# Designing a minibinder against the ATP synthase epsilon chain

The target was the ATP synthase epsilon chain: MINLKILLPSQVLMEEKVTKIIAEGAEGYFGLLPGHIDFTTALVPGLLLIFPGKGHEELLAIDQGMLVKRGPDVWISTRNAIRNADLGRAKYLIEEQFKTLDDREKMARSAAAKLEADIIRRFMEMKKHG

The starting binder was: SNEVDLKIQEAFMLAKGLPKDYQIELVGLVLDLYKEYEKNPTEESKQKFIKDVQKLIDEYKKYQ

Structure prediction before any mutation:
Amino acid sequence: MINLKILLPSQVLMEEKVTKIIAEGAEGYFGLLPGHIDFTTALVPGLLLIFPGKGHEELLAIDQGMLVKRGPDVWISTRNAIRNADLGRAKYLIEEQFKTLDDREKMARSAAAKLEADIIRRFMEMKKHG
Amino acid sequence: SNEVDLKIQEAFMLAKGLPKDYQIELVGLVLDLYKEYEKNPTEESKQKFIKDVQKLIDEYKKYQ
């Protein structure tokens, strides 16, 4: 089991034991299991999928941040996050957070959002069949 | 929800903005202090943790 904490500047958003985490780093989405080696990596704005072992997977939208793994412990530090986000709302919140970025970066994030939508759609299909 | 987790968050927010080598170093030091606190979580060890992490934050701001 992974001991997950999701930290915001003013609160601990989540503290749970989970079996798997799916998050997005600079090189794309990655999966994190309890036996994964220790590391620290940047997270880009995107989706975070949490597998509690019992009950339903939980989907969050997160801002850019950092993931730290040390043994069974995982911290995700971000400026903003929303629990139980739906696909449309999560996309709007991510795009709104970066609305003041230059057009080139905005276009790159839009392309990433299209890829993320494909992954979310696959995830939503897995929840229905899993 | 508690002072220890919020101090960790403060340190990690700083670490994200540092050059990679300093980021890894700061994260490691903070987590070492956290593990010492967890061994005997009292009000005294909590205040020691907060004080020690604050010293690290103040030191590592120089590398932003």
């Amino acid at each position: 089991m992974i001991n997950l904490k999701i930290l915001l500047p003013s609160q601990v958003l989540m503290e749970e034991k989970v079996t798997k985490i799916i998050a997005e780093g600079a090189e794309g989405y990655f999966g994190l299991l309890p036996g994964h080696i220790d590391f620290t990596t940047a997270l880009v704005p995107g989706l975070l999928l949490i597998f509690p072992g019992k009950g339903h997977e939980e989907l969050l939208a997160i801002d850019q941040g950092m993931l730290v793994k040390r043994g069974p412990d995982v911290w995700i530090s971000t400026r903003n996050a929303i629990r139980n986000a739906d696909l449309g709302r999560a996309k709007y919140l991510i795009e709104e957070q970066f609305k003041t970025l230059d057009d080139r970066e905005k276009m790159a994030r839009s392309a990433a959002a299209k890829l993320e939508a494909d992954i979310i759609r696959r995830f939503m299909e897995m929840k229905k069949h899993g | 929800s508690n002072e220890v987790d919020l101090k960790i968050q403060e340190a990690f927010m700083l670490a994200k903005g540092l050059p990679k080598d300093y980021q890894i170093e700061l994260v490691g030091l903070v987590l070492d202090l956290y593990k010492e606190y967890e061994k005997n979580p009292t009000e005294e060890s909590k205040q020691k943790f907060i004080k020690d992490v604050q010293k690290l934050i103040d030191e590592y701001k120089k590398y932003q």

All structures and outcomes here were predicted by a computer model, and none was tested experimentally.

## Step 1: V27I

The binder change V27I was predicted to be neutral and was not kept. In helix 2, valine lay against target V68, and the larger isoleucine also reached target T40. Elsewhere, binder Q9 and K20 lost hydrogen bonds to target S77 and T40 respectively, which may have offset the added packing.

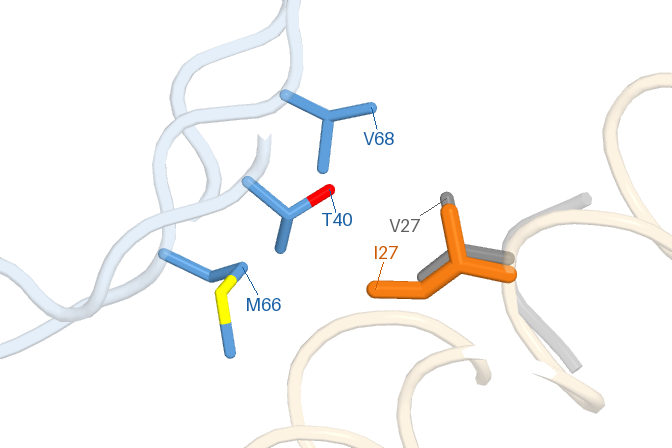
V27I beside target T40, M66 and V68, with the old side chain in gray, the new one in orange and target residues in blue. These views use one predicted model apiece and draw its polar contacts as dashes; the text goes by what most predictions agree on, which may be fewer bonds.

## Step 2: L31P

L31P was computed to be strongly unfavorable. Binder L31 had rested on target R70 and W75 and hydrogen-bonded to R70 through its backbone. With proline, the model found no reliable placement for the binder. Proline lacks a backbone amide hydrogen, so it probably disturbed helix 2 as well as removing the leucine's packing.

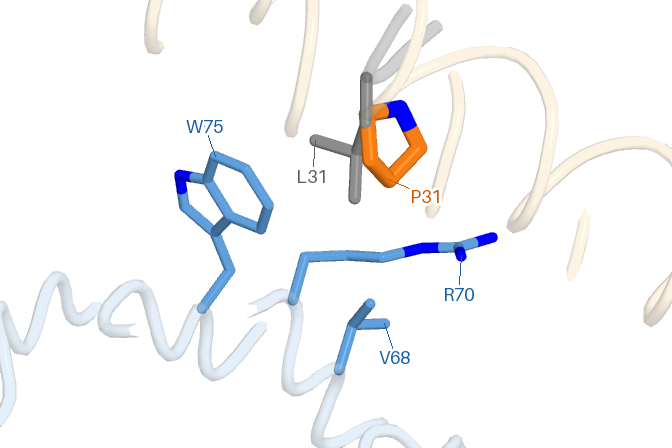
L31P with target V68, R70 and W75.

## Step 3: F12I

By the model, F12I made the design far less likely to bind. From helix 1, the phenylalanine had covered target M66, V68, W75 and S77, whereas the variant could not be positioned with confidence. Isoleucine is also hydrophobic, but its shorter, branched side chain presumably could not span this largely nonpolar patch.

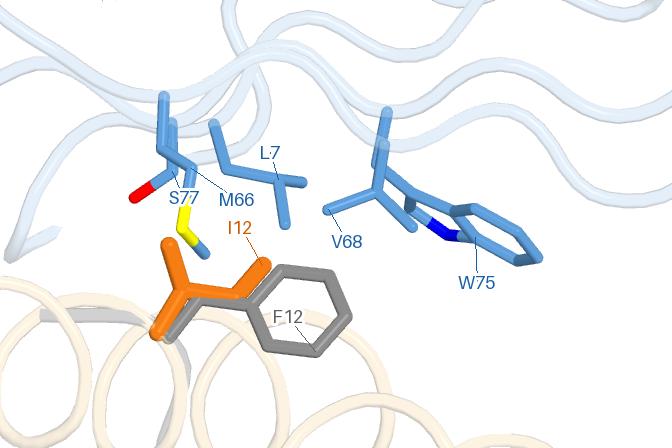
F12I laid onto the earlier design's pose, with target L7, M66, V68, W75 and S77.

## Step 4: L6H

L6H was predicted to be damaging, so the starting sequence remained the best design so far. The helix 1 leucine had leaned on target S10 and Q11. Histidine instead hydrogen-bonded to the backbone of target P9, while binder Q9 lost its bond to the backbone of target L7. The new polar contact apparently did not repay these losses.

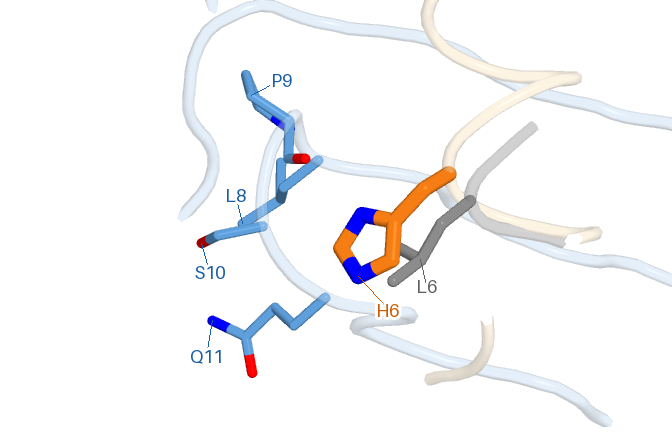
L6H near target L8, P9, S10 and Q11.

## Step 5: D5Y+K16N+P19D

Together, D5Y+K16N+P19D were predicted to be highly advantageous, and all three were carried forward. In helix 1, binder D5 had formed a salt bridge with target K5 but sat near the like charge of target E15. Tyrosine gave up the salt bridge, removed that repulsion and hydrogen-bonded to E15, while packing against target K5, L7, V12, E15 and W75.

Binder K16 had lain along target Q64, G65 and M66. The shorter asparagine still touched M66 and added a hydrogen bond to the G65 backbone. Binder position 19, in a loop, had no persistent target contact before or after. The new contacts offered plausible reasons for the gain, but no single change could be credited.

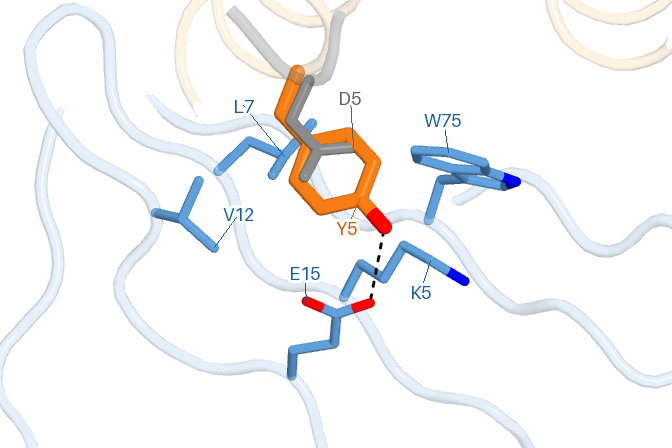
D5Y among target K5, L7, V12, E15 and W75.

## Step 6: N2M

Against the new best design so far, N2M was computed to be unfavorable and was dropped. At the start of helix 1, asparagine and methionine both merely grazed target V12, so the contacts did not explain the decline.

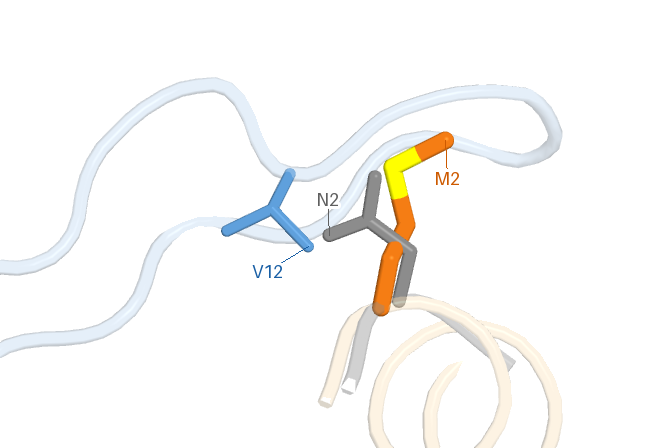
N2M near target V12.

## Step 7: D32Y

D32Y was predicted to be severely deleterious. The aspartate in helix 2 had formed a salt bridge with target R70, and with tyrosine no dependable complex emerged. The likely cause was the loss of a negative charge facing the arginine.

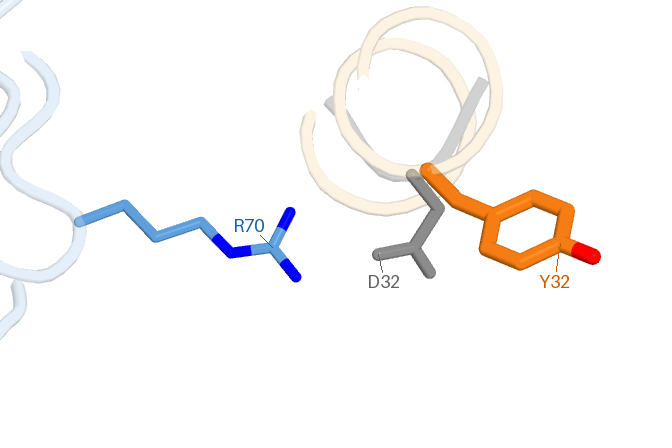
D32Y with target R70.

## Step 8: Q9K+F12W+N16R

With Q9K+F12W+N16R, the design was much less likely to bind, by the model. In helix 1, Q9 had hydrogen-bonded to target S77 and T78, F12 had covered the patch around target V68, and N16 had bonded to target G65. The variant had no convincing binding position. Two new positive charges and a larger ring may have fitted poorly, but their effects could not be separated.

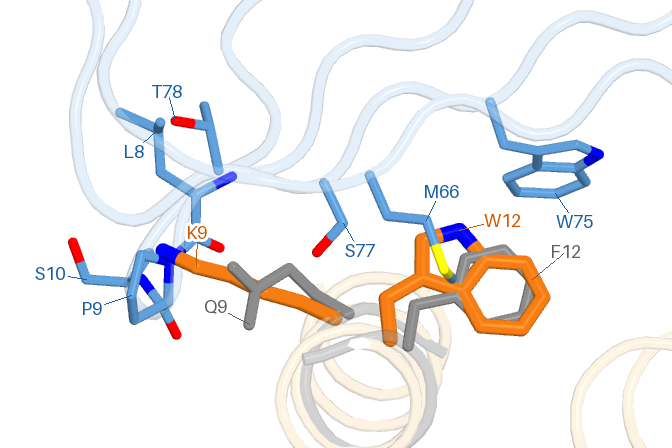
Q9K and F12W laid onto the earlier design's pose, with target L8, P9, S10, M66, W75, S77 and T78.

## Step 9: Q9M

Q9M was computed to be highly unfavorable. The glutamine had nestled against target L7, L8 and P9 while hydrogen-bonding to target S77 and the T78 backbone. Methionine left the binder's placement uncertain. It is similar in size but has no amide, which suggested that this site needed hydrogen bonding as well as packing.

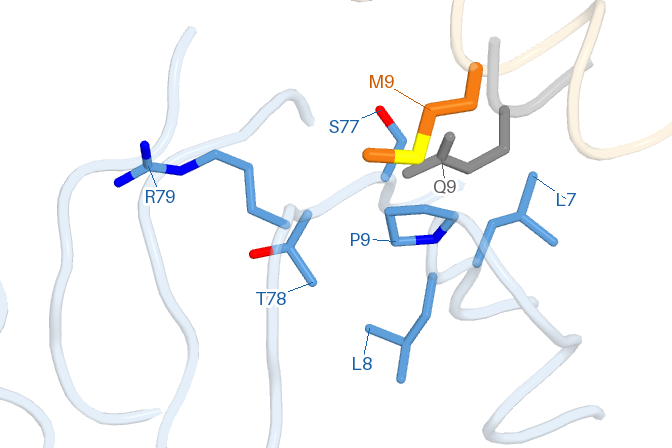
Q9M among target L7, L8, P9, S77, T78 and R79.

## Step 10: F12N

F12N was predicted to be very damaging. Without the ring that had met target M66, V68, W75 and S77, the model could not settle on a complex. Small, polar asparagine was probably a poor partner for that surface and, like isoleucine, could not reproduce the ring's shape.

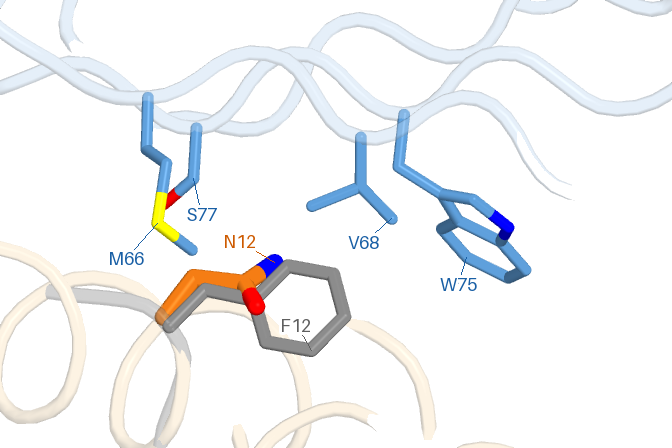
F12N laid onto the earlier design's pose, with target M66, V68, W75 and S77.

## Step 11: L29K

L29K was predicted to be beneficial and joined the best design so far. Neither residue at this helix 2 position made lasting contact with the target. Elsewhere, binder M13 shifted from target G65 to target P9, while binder Q9 and F12 lost their packing against target P9 and V68 respectively. These shifts did not clearly explain the gain, though lysine would suit a solvent-facing site better than leucine.

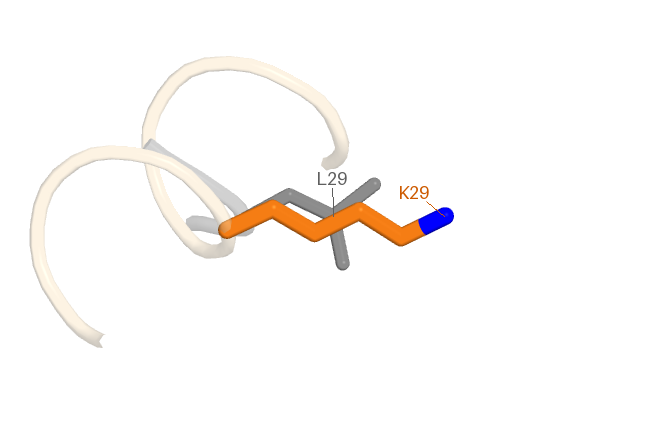
L29K, with no target residue close enough to be drawn.

## Step 12: L6P

The model rated L6P far less likely to bind. Leucine's contacts with target S10 and Q11 gave way to a faint touch on target P9. Binder Y5 also lost its hydrogen bond to target E15, and binder Q9 its bond to the backbone of target L7. Proline may have distorted helix 1, adding to the cost of removing the leucine.

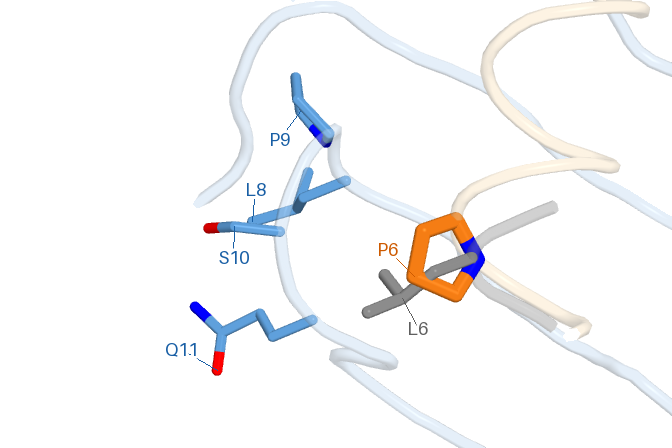
L6P near target L8, P9, S10 and Q11.

## Step 13: K20Q

K20Q was predicted to be strongly deleterious. At the start of helix 2, lysine had hydrogen-bonded to the backbone of target T40, and the variant could not be placed reliably. Glutamine can also donate hydrogen bonds, so lysine's reach or charge may have been what mattered.

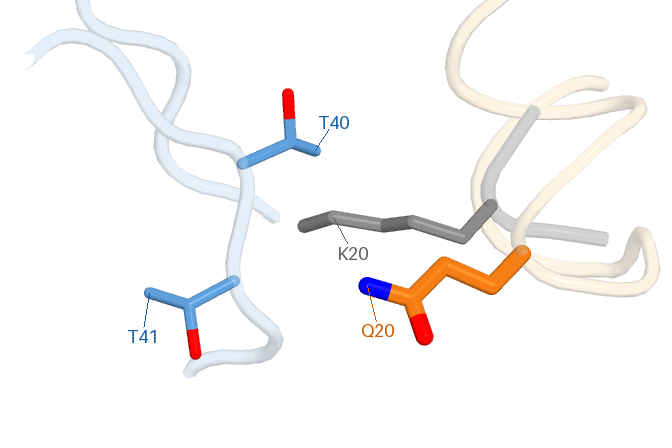
K20Q beside target T40 and T41.

## Step 14: D32W

D32W was computed to be very unfavorable. The salt bridge to target R70 vanished, tryptophan found no stable contact in its place, and the backbone of binder G28 lost its hydrogen bond to the same arginine. As with tyrosine, an aromatic ring seemed unable to replace the negative charge.

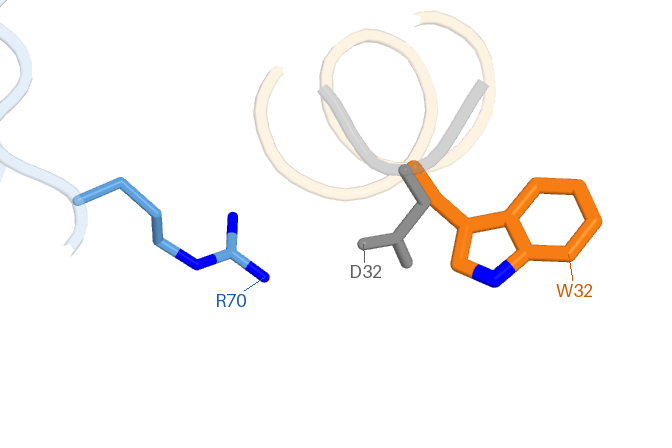
D32W with target R70.

## Step 15: K35D

K35D was predicted to be advantageous and was kept. The helix 2 lysine had made no regular target contact, whereas aspartate joined binder D32 in forming a salt bridge with target R70. Swapping a positive charge for a negative one near the arginine probably explained the gain, which came even though binder Q9 lost a hydrogen bond to target S77.

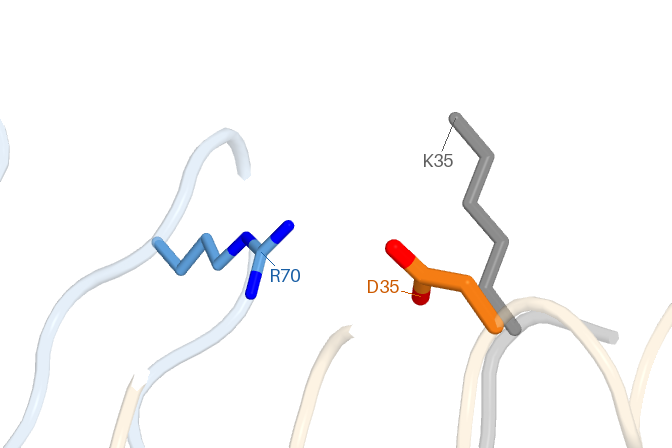
K35D with target R70.

## Step 16: F12W

On its own, F12W was predicted to be severely damaging. Tryptophan kept phenylalanine's contacts with target M66, V68 and W75 and added target S77. However, binder D32 lost its salt bridge to target R70, and binder Y5 its packing against target E15. The larger ring may have shifted the binder, gaining local contact at the expense of the wider fit.

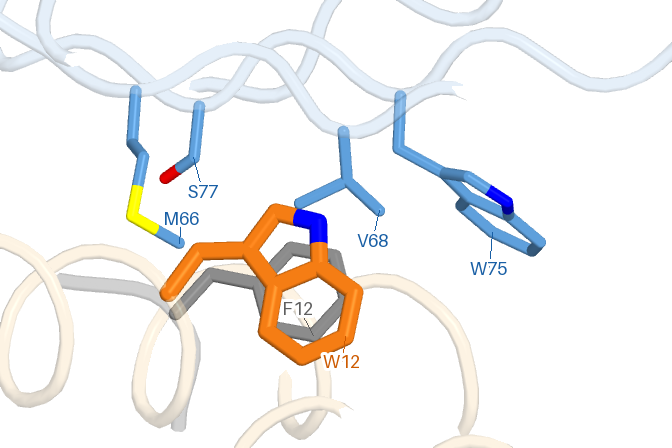
F12W against target M66, V68, W75 and S77.

## Step 17: G28W

G28W was predicted to be tolerated, with no clear gain, and was not kept. In helix 2, the glycine backbone had hydrogen-bonded to target R70. Tryptophan instead lay against target V68 and R70, and the backbone of binder L31 took up a bond to the arginine. The site apparently had room for a large residue but no need of one.

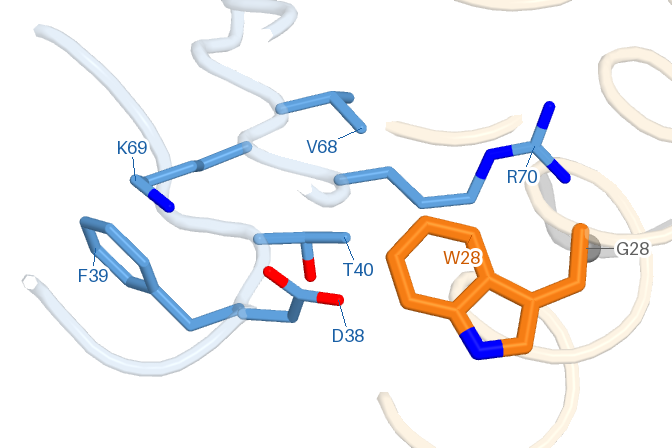
G28W near target T40, V68, K69 and R70.

## The final design

The best design overall carried D5Y+K16N+P19D+L29K+K35D and was, by the model, far more likely to bind than the starting design.

Its sequence was: SNEVYLKIQEAFMLANGLDKDYQIELVGKVLDLYDEYEKNPTEESKQKFIKDVQKLIDEYKKYQ

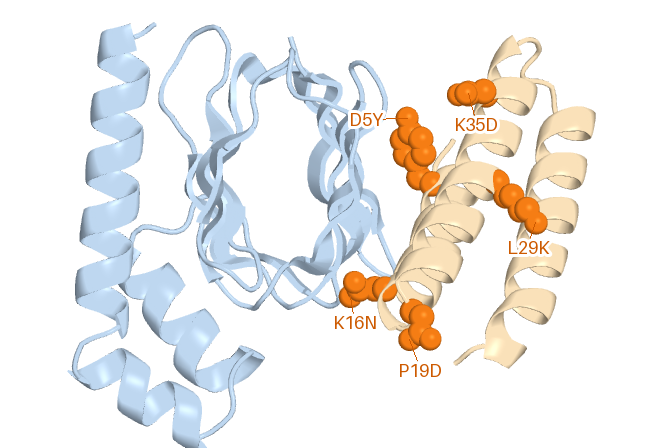
The whole final complex, with the target in pale blue, the binder in pale orange and the side chains that differ from the start as orange spheres.

## What this target wants from a binder

On binder helix 1, the predictions favored phenylalanine at position 12 against target M66, V68 and W75, glutamine at 9 bonding to the backbone of target T78, and leucine at 6 against target S10 and Q11. Tyrosine at 5, meeting target E15 and W75, and asparagine at 16, bonding to target G65, were favored as part of a group with P19D.

On helix 2, they favored lysine at 20 reaching the backbone of target T40, leucine over proline at 31 beside target W75, and aspartates at 32 and 35 paired with target R70. Away from the interface, lysine was preferred to leucine at 29.

The predictions argued against proline at helical positions 6 and 31, losing the amide at 9, trading the charge at 32 for a ring, and smaller or larger side chains at 12. Added bulk at 27 or 28 brought no clear benefit, suggesting that matching shape, hydrogen bonds and charge mattered more than simply adding contacts.